Nanobody designs against the leucine-responsive regulatory protein

The site on this target, the leucine-responsive regulatory protein of Gammaproteobacteria, posed a problem of mixed chemistry. Its largely helical surface set leucines beside charged side chains and exposed backbone, so a binder had to cover nonpolar patches without leaving polar groups buried and unpaired.

Target sequence: MYNIDDYDLKILTLLQANGRLTNQELSELIGLSASQCSRRRIALEQAQLILGYHARLARMPPGRRCLA

Starting nanobody (VHH) sequence: QVQLVESGGGLAKPGGSLRLSCVATGTIHTILMMGWYRQAPGKDRELVAEILNDGYKIYADSVKGRFTISRDDAKNAVYLQMSDLKSEDTAVYYCNIIQYKSTSSGNKISKYWGQGTRVTVSS

In silico complex, binder last:
């Protein structure tokens, strides 16, 4: 069982706003090393506190796709 | 462009109290975190207290039970009530915010600092 701490909460807050943040960007925002941010991010994913990363798409007309 | 206006610093006696205020002005979007850092001469800047967008409060161990952070979202302000002040609290205190802006190319996260307000605790 993974217990989250204050740094984990900050990582979750930031990633919810921008899931494309790199570990270096997280490091600069919260003051941990990039390697520590990487380990914490992986642990949060493995603990299912981060369920995934998804694009928010504009609404598209149904049933049409242009292919070459 | 965001400006942070800090106030409330000054001289205090040991055991005394001060209240720091910081108001964010300019182009304000969604604030994710607001907080206070401090830097004593010859030392690195350290986190003192921070409040997250859901209201969760973070404190350095050295200030737990003595300092209280709060925010006023309507004013884009963050406050630090400092009680039971000690000489080791002497430092320049910096307001900090992290905000995001939703743009057509994605969400931009930006970090802003105030100019600092000096707190001196001496007998």

Numbering ran sequentially along each chain and followed no antibody scheme. All structures were computed, and every effect came from comparing predicted interfaces, with nothing measured.

In the starting model, the binder's CDR1 lay against target Lys10, Thr13, Leu14 and Ala17. CDR2 met target Asp6, Leu9 and Lys10, while CDR3 reached across target Leu14, Ala17, Asn18, Leu21, Glu28 and Leu29. Each design was built on and compared with the current lead, initially this nanobody.

Design 1. Entry for p.Glu50Tyr, p.Ile98Asn, p.Tyr100Lys and p.Lys111Arg. Predicted outcome: a large loss of affinity. In the lead, CDR2 Glu50 formed a salt bridge with target Lys10. In CDR3, Ile98 rested on target Leu29, Tyr100 on target Ala17, and Lys111 hydrogen-bonded to the backbone of target Glu28 and Leu29. The variant could not be placed reliably, and no single mutation could be blamed.

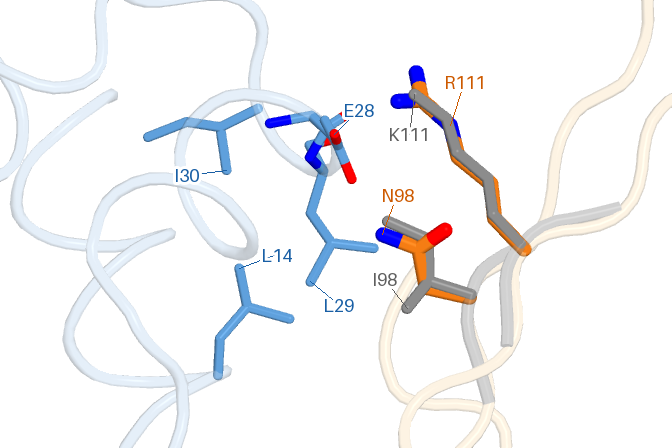
Binder p.Lys111Arg and p.Ile98Asn overlaid on the earlier pose near target Leu14, Glu28 and Leu29, with old side chains gray, new ones orange and target residues blue. Here and below, any dashes link polar atoms that lie close in one sampled model; the discussion ignores those that don't recur across predictions.

Design 2. Flag on p.Glu50Arg: possible affinity loss, predicted to be large. The mutation reversed the charge of the CDR2 residue paired with target Lys10, and no dependable binding geometry emerged. Trading a salt bridge for repulsion between positive side chains was the likely cause.

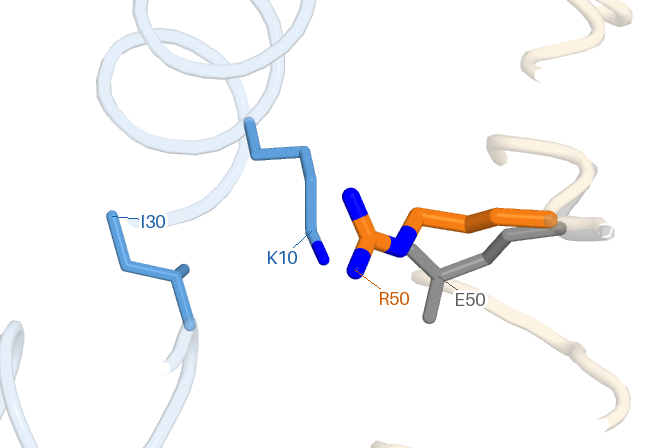
Binder p.Glu50Arg overlaid on the earlier pose, beside target Lys10 and Ile30.

Design 3. Carrying p.Leu32Ile, p.Leu52Gln, p.Tyr56Thr and p.Tyr100Phe, the binder fell far below the current lead in predicted binding. Binder Leu32 and Tyr100 had lain against target Ala17, while Leu52 grazed target Leu9, Lys10 and Thr13. Binder Tyr56 had covered target Leu9 and hydrogen-bonded to target Asp6. Threonine may have been too short to do the same, but the variant's placement was too uncertain to tell.

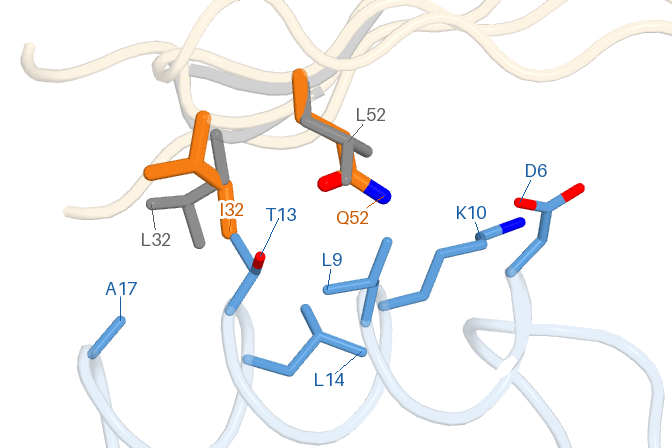
Binder p.Leu32Ile and p.Leu52Gln overlaid on the earlier pose, near target Leu9, Lys10, Thr13 and Ala17.

Design 4. Entry for p.Leu32Arg. Predicted outcome: a large loss of affinity. CDR1 Leu32 had made a nonpolar contact with target Ala17, whereas the arginine variant found no convincing fit. A long, charged side chain probably suited this spot poorly, since an alanine methyl group cannot compensate for stripping water from a charge.

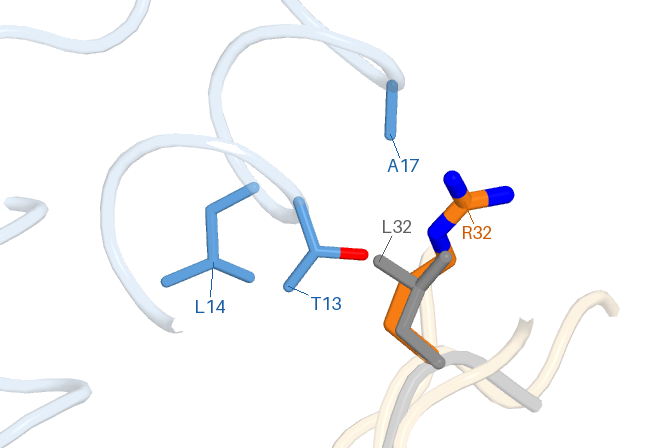
Binder p.Leu32Arg with target Thr13, Leu14 and Ala17.

Design 5. Flag on p.Gln99Ala: possible affinity gain, according to the prediction. Neither glutamine nor alanine at this CDR3 position kept a steady contact with the target, so direct contacts did not explain the result. An effect on loop shape was conceivable. The mutation was carried forward in the new lead.

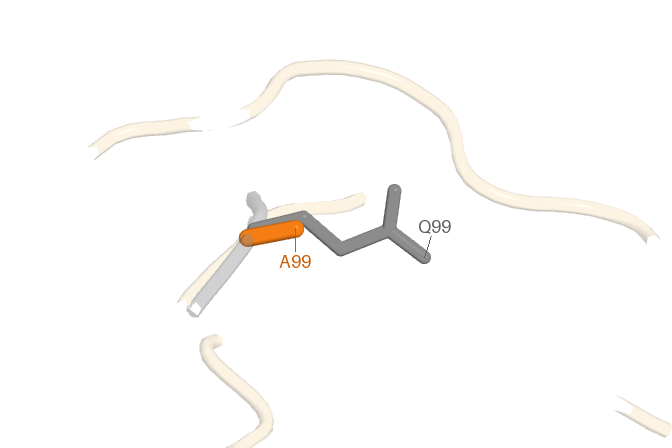
Binder p.Gln99Ala, with no target residue near enough to be drawn.

Design 6. With p.Leu32Gln, the binder underperformed the current lead in modelled binding. In this lead, Leu32 sat against target Thr13 and Ala17; glutamine met target Leu14 instead. In CDR3, Asn107 lost its hydrogen bonds to target Ala17 and Asn18, and Ile109 lost contact with target Leu14. The polar amide seemed a poor substitute for leucine and may have unsettled the neighbouring loop.

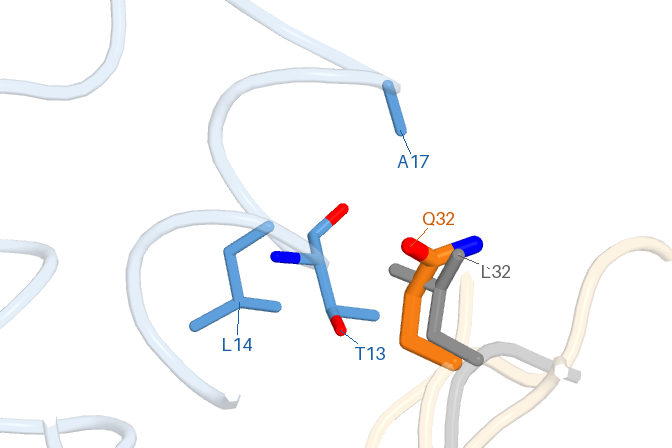
Binder p.Leu32Gln with target Thr13, Leu14 and Ala17.

Design 7. Entry for p.Leu52Met. Predicted outcome: loss of affinity. CDR2 Leu52 had only brushed target Leu9, Lys10 and Thr13, while methionine pressed more fully against the latter two. The added contact did not account for the loss, although ordering a flexible methionine may have carried a cost.

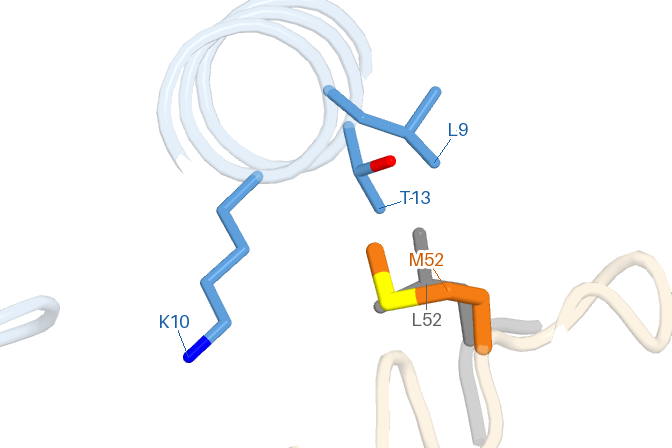
Binder p.Leu52Met with target Leu9, Lys10 and Thr13.

Design 8. Flag on p.Leu32Val, p.Leu52Ile, p.Asn53Asp and p.Tyr56Arg: possible loss of affinity in the model. The shorter binder Val32 drew back from target Thr13 and Ala17, while Ile52 settled onto target Leu9 and Thr13. Binder Asp53 skimmed target Thr13 and Arg56 lay on target Leu9, as their predecessors had. Looser CDR1 packing may have contributed, but the effects were not separable.

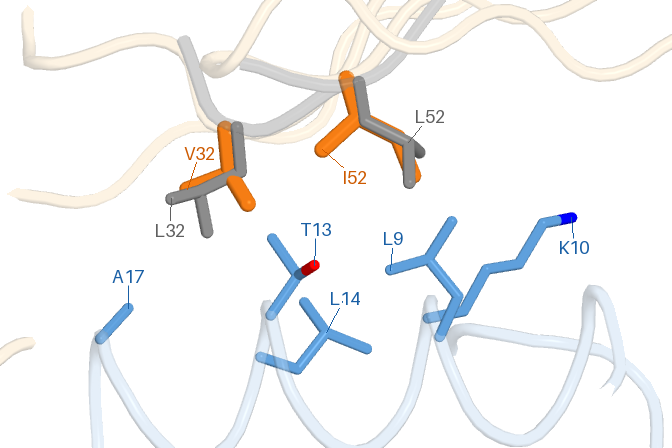
Binder p.Leu32Val and p.Leu52Ile with target Leu9, Thr13, Leu14 and Ala17.

Design 9. The binder bearing p.Met33Trp roughly matched the current lead in predicted binding. Tryptophan kept the CDR1 methionine's contacts with target Lys10, Thr13 and Leu14 and also reached target Ile30. However, binder Ile58 left target Lys10, and Lys111 lost its hydrogen bond to the target Leu29 backbone. The gains and losses from the larger ring may have cancelled, and the mutation was not kept.

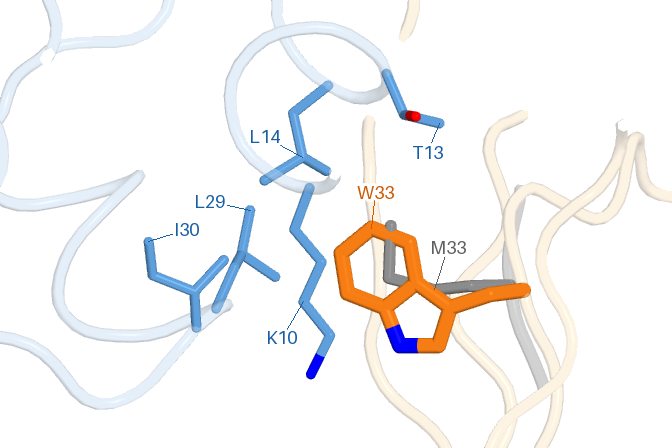
Binder p.Met33Trp with target Lys10, Thr13, Leu14, Leu29 and Ile30.

Design 10. Entry for p.Leu32Val alone. Predicted outcome: loss of affinity. Valine still contacted target Thr13 and Ala17, but as in design 6, binder Asn107 lost its hydrogen bonds and Ile109 parted from target Leu14. Nonpolar character alone thus appeared insufficient at binder position 32, where leucine's length and shape probably mattered too.

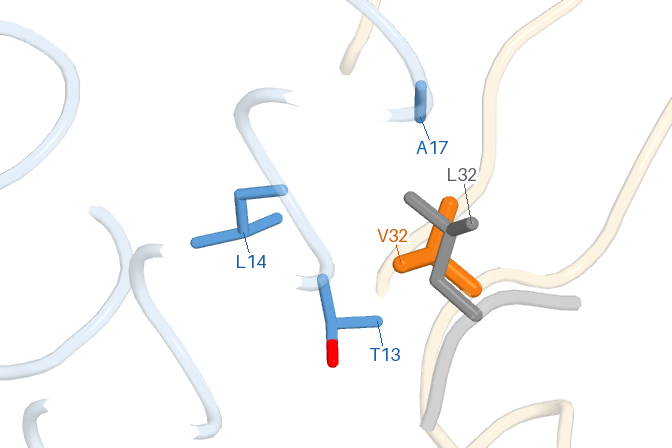
Binder p.Leu32Val with target Thr13, Leu14 and Ala17.

Design 11. Flag on p.Ile58Lys: possible affinity loss, as computed. CDR2 Ile58 had leaned on target Asp6 and Lys10. Lysine kept the Asp6 contact and added a salt bridge there, but left Lys10. Binder Glu50 and Tyr56 gained packing against target Lys10 and Asp6, respectively. These gains left the loss unexplained, though a positive charge near target Lys10 may have been unfavorable.

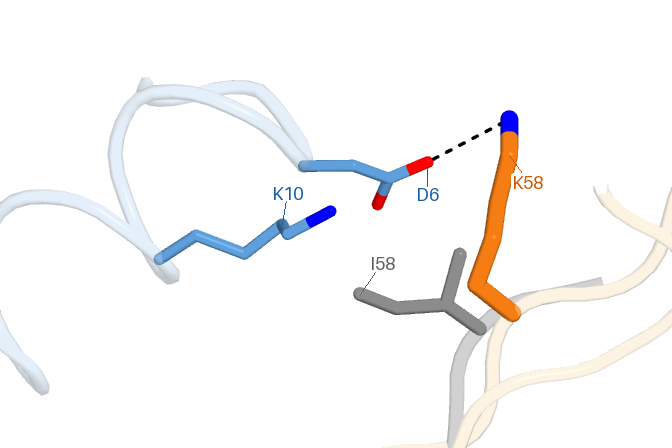
Binder p.Ile58Lys with target Asp6 and Lys10.

Design 12. Carrying p.Leu52Phe and p.Tyr56Pro, the binder was predicted to bind less well than the current lead. Phenylalanine made fuller contact than leucine with target Leu9, Lys10 and Thr13, but proline scarcely reached target Leu9, which tyrosine had covered. Losing that ring, constraining the CDR2 backbone or adding bulk at position 52 could each have contributed.

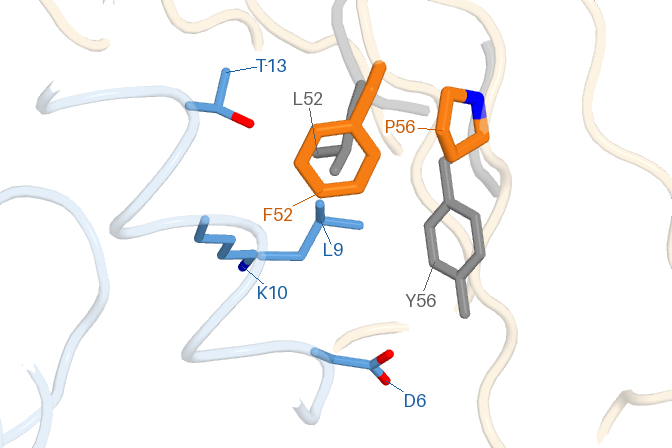
Binder p.Leu52Phe and p.Tyr56Pro with target Asp6, Leu9, Lys10 and Thr13.

Design 13. Entry for p.Met33Ile and p.Asn53Ile. Predicted outcome: gain of affinity. CDR1 Ile33 retained contact with target Lys10 and Leu14 but gave up Thr13, and CDR2 Ile53, like asparagine, only grazed target Thr13. Binder Ile109 also lost contact with target Leu14. The contacts offered no explanation for the gain, and neither mutation could be credited alone. Both were carried forward.

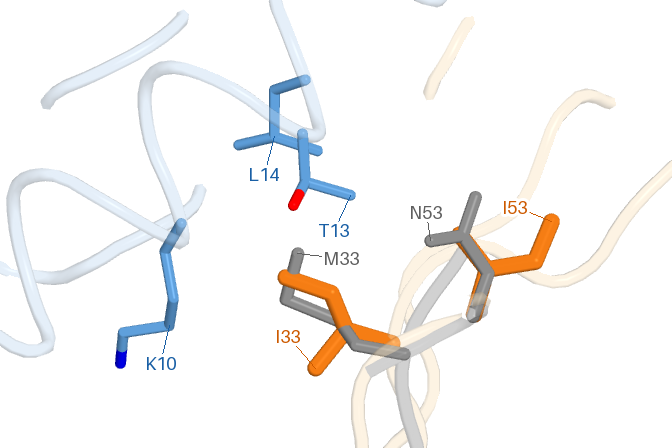
Binder p.Met33Ile and p.Asn53Ile with target Lys10, Thr13 and Leu14.

Design 14. Flag on p.Tyr100Val, p.Ser102Tyr, p.Thr103Ser and p.Ser110Arg, all in CDR3: possible gain in predicted affinity. Binder Tyr100 had rested on target Ala17 and hydrogen-bonded to its backbone, whereas valine hardly reached it. Binder positions 102 and 103 had no stable target contact before or after, and position 110 remained at the fringe of target Leu29. With no new contact to explain it, the benefit may have been indirect. All four mutations entered the current lead.

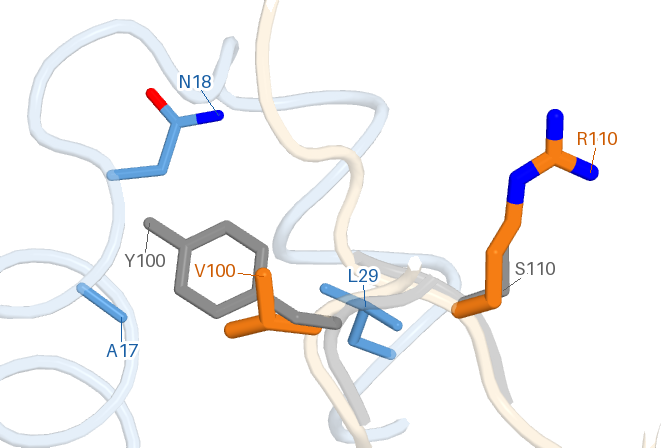
Binder p.Tyr100Val and p.Ser110Arg with target Ala17, Asn18 and Leu29.

Design 15. With p.Tyr56His, the binder was about level with the current lead in modelled binding. In this lead, CDR2 Tyr56 hydrogen-bonded to target Asp6 and lay over target Leu9, and histidine did both as well. An aromatic ring bearing a hydrogen-bond donor seemed to be the useful shared feature. Tyrosine was retained.

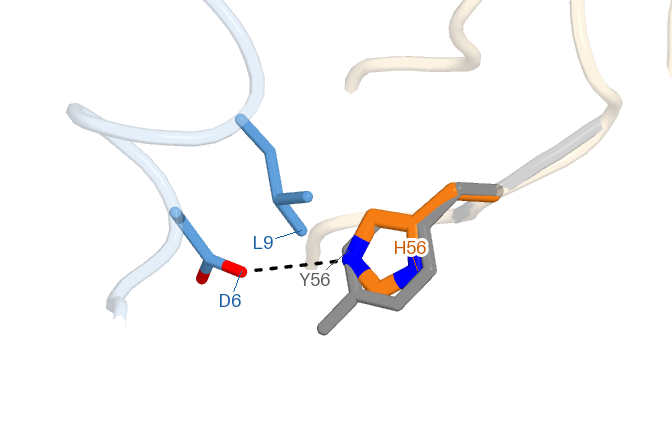
Binder p.Tyr56His with target Asp6 and Leu9.

Design 16. Entry for p.Leu52Gly and p.Tyr56Leu. Predicted outcome: a large loss of affinity. Binder Leu52 by now rested on target Leu9, and glycine removed that contact. Binder Leu56 still met target Leu9, but its side chain could not hydrogen-bond to target Asp6. CDR2 thus gave up both nonpolar cover and a polar link, either of which could have mattered.

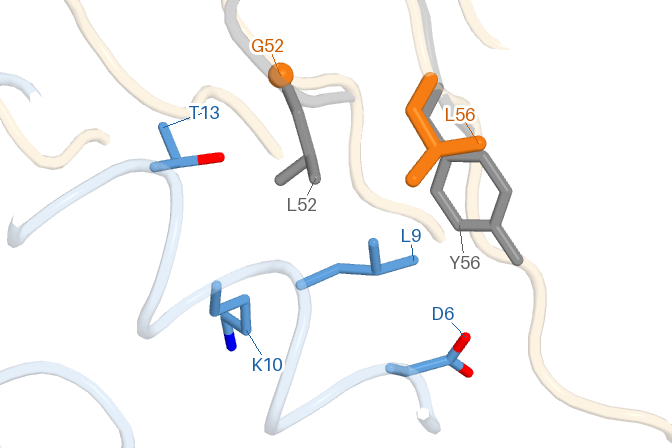
Binder p.Tyr56Leu and p.Leu52Gly with target Asp6, Leu9, Lys10 and Thr13.

Design 17. Flag on p.Glu50Asn: possible affinity loss, computed to be large. The shorter, neutral amide could not reproduce the salt bridge to target Lys10, and the complex had no trustworthy arrangement. Together with design 2, this suggested that losing the glutamate was damaging even without added repulsion.

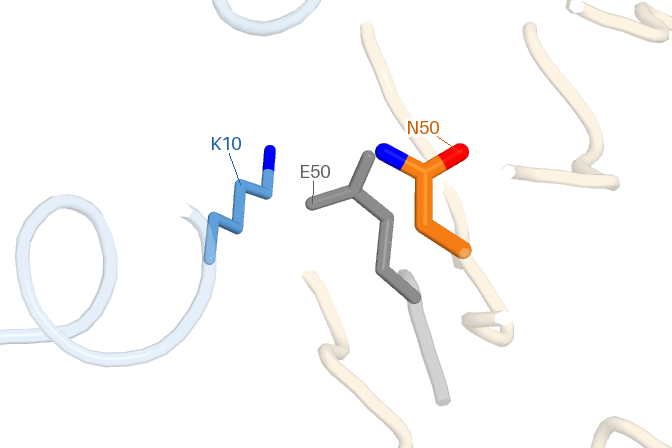
Binder p.Glu50Asn with target Lys10.

Design 18. Bearing p.Ile33Glu, p.Leu52Val, p.Ile98Thr and p.Ile109Met, the binder trailed the current lead by a wide margin in predicted binding. Binder Ile33 had contacted target Lys10, Leu52 target Leu9, Ile98 target Leu29, and Ile109 target Asn18, Leu21 and Leu29. The variant could not be positioned with confidence. Polar replacements at positions 33 and 98 may have weakened nonpolar packing, but no mutation was isolated.

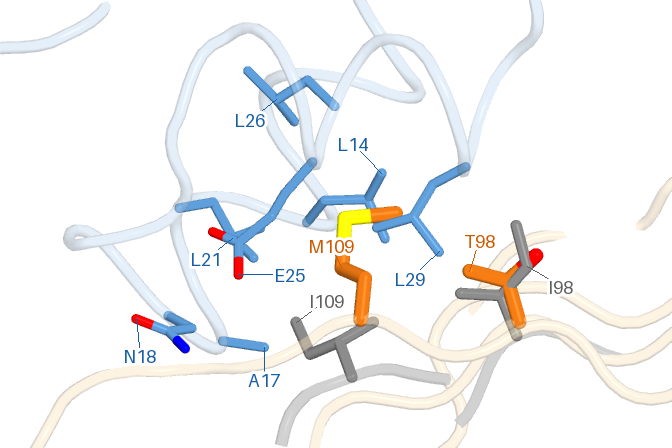
Binder p.Ile109Met and p.Ile98Thr overlaid on the earlier pose, near target Leu14, Asn18, Leu21 and Leu29.

Design 14 was the best overall, carrying p.Met33Ile, p.Asn53Ile, p.Gln99Ala, p.Tyr100Val, p.Ser102Tyr, p.Thr103Ser and p.Ser110Arg. Its predicted binding was far better than that of the starting nanobody, and its interface was modelled with moderate confidence.

Final sequence: QVQLVESGGGLAKPGGSLRLSCVATGTIHTILIMGWYRQAPGKDRELVAEILIDGYKIYADSVKGRFTISRDDAKNAVYLQMSDLKSEDTAVYYCNIIAVKYSSSGNKIRKYWGQGTRVTVSS

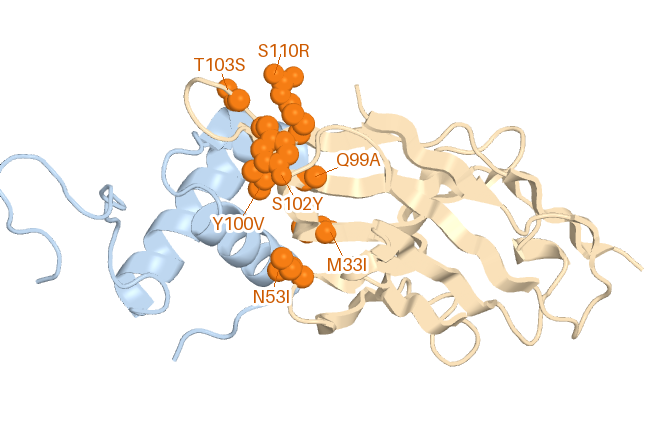
The whole final complex, with the target pale blue, the binder pale orange and side chains that differ from the start as orange spheres.

For this target, the predictions favored keeping glutamate at binder position 50 opposite target Lys10, and leucine at 32 against target Leu14 and Ala17. They also favored a hydrogen-bonding ring, tyrosine or histidine, at 56 beside target Asp6 and Leu9, with leucine at 52 and isoleucine at 58. Position 33, facing target Lys10, accepted nonpolar side chains of varied size. Binder Ile98 and Ile109 covered the patch around target Leu29, and Lys111 bonded to the nearby target backbone, although none of these was tested alone.

The predictions disfavored neutralizing or reversing the charge at binder position 50, placing polar or shorter side chains at 32, and introducing methionine at 52 or lysine at 58. Extra contact did not reliably improve predicted affinity. The favored designs preserved the central salt bridge and its nonpolar surroundings while changing mostly residues at or beyond the edge of the interface.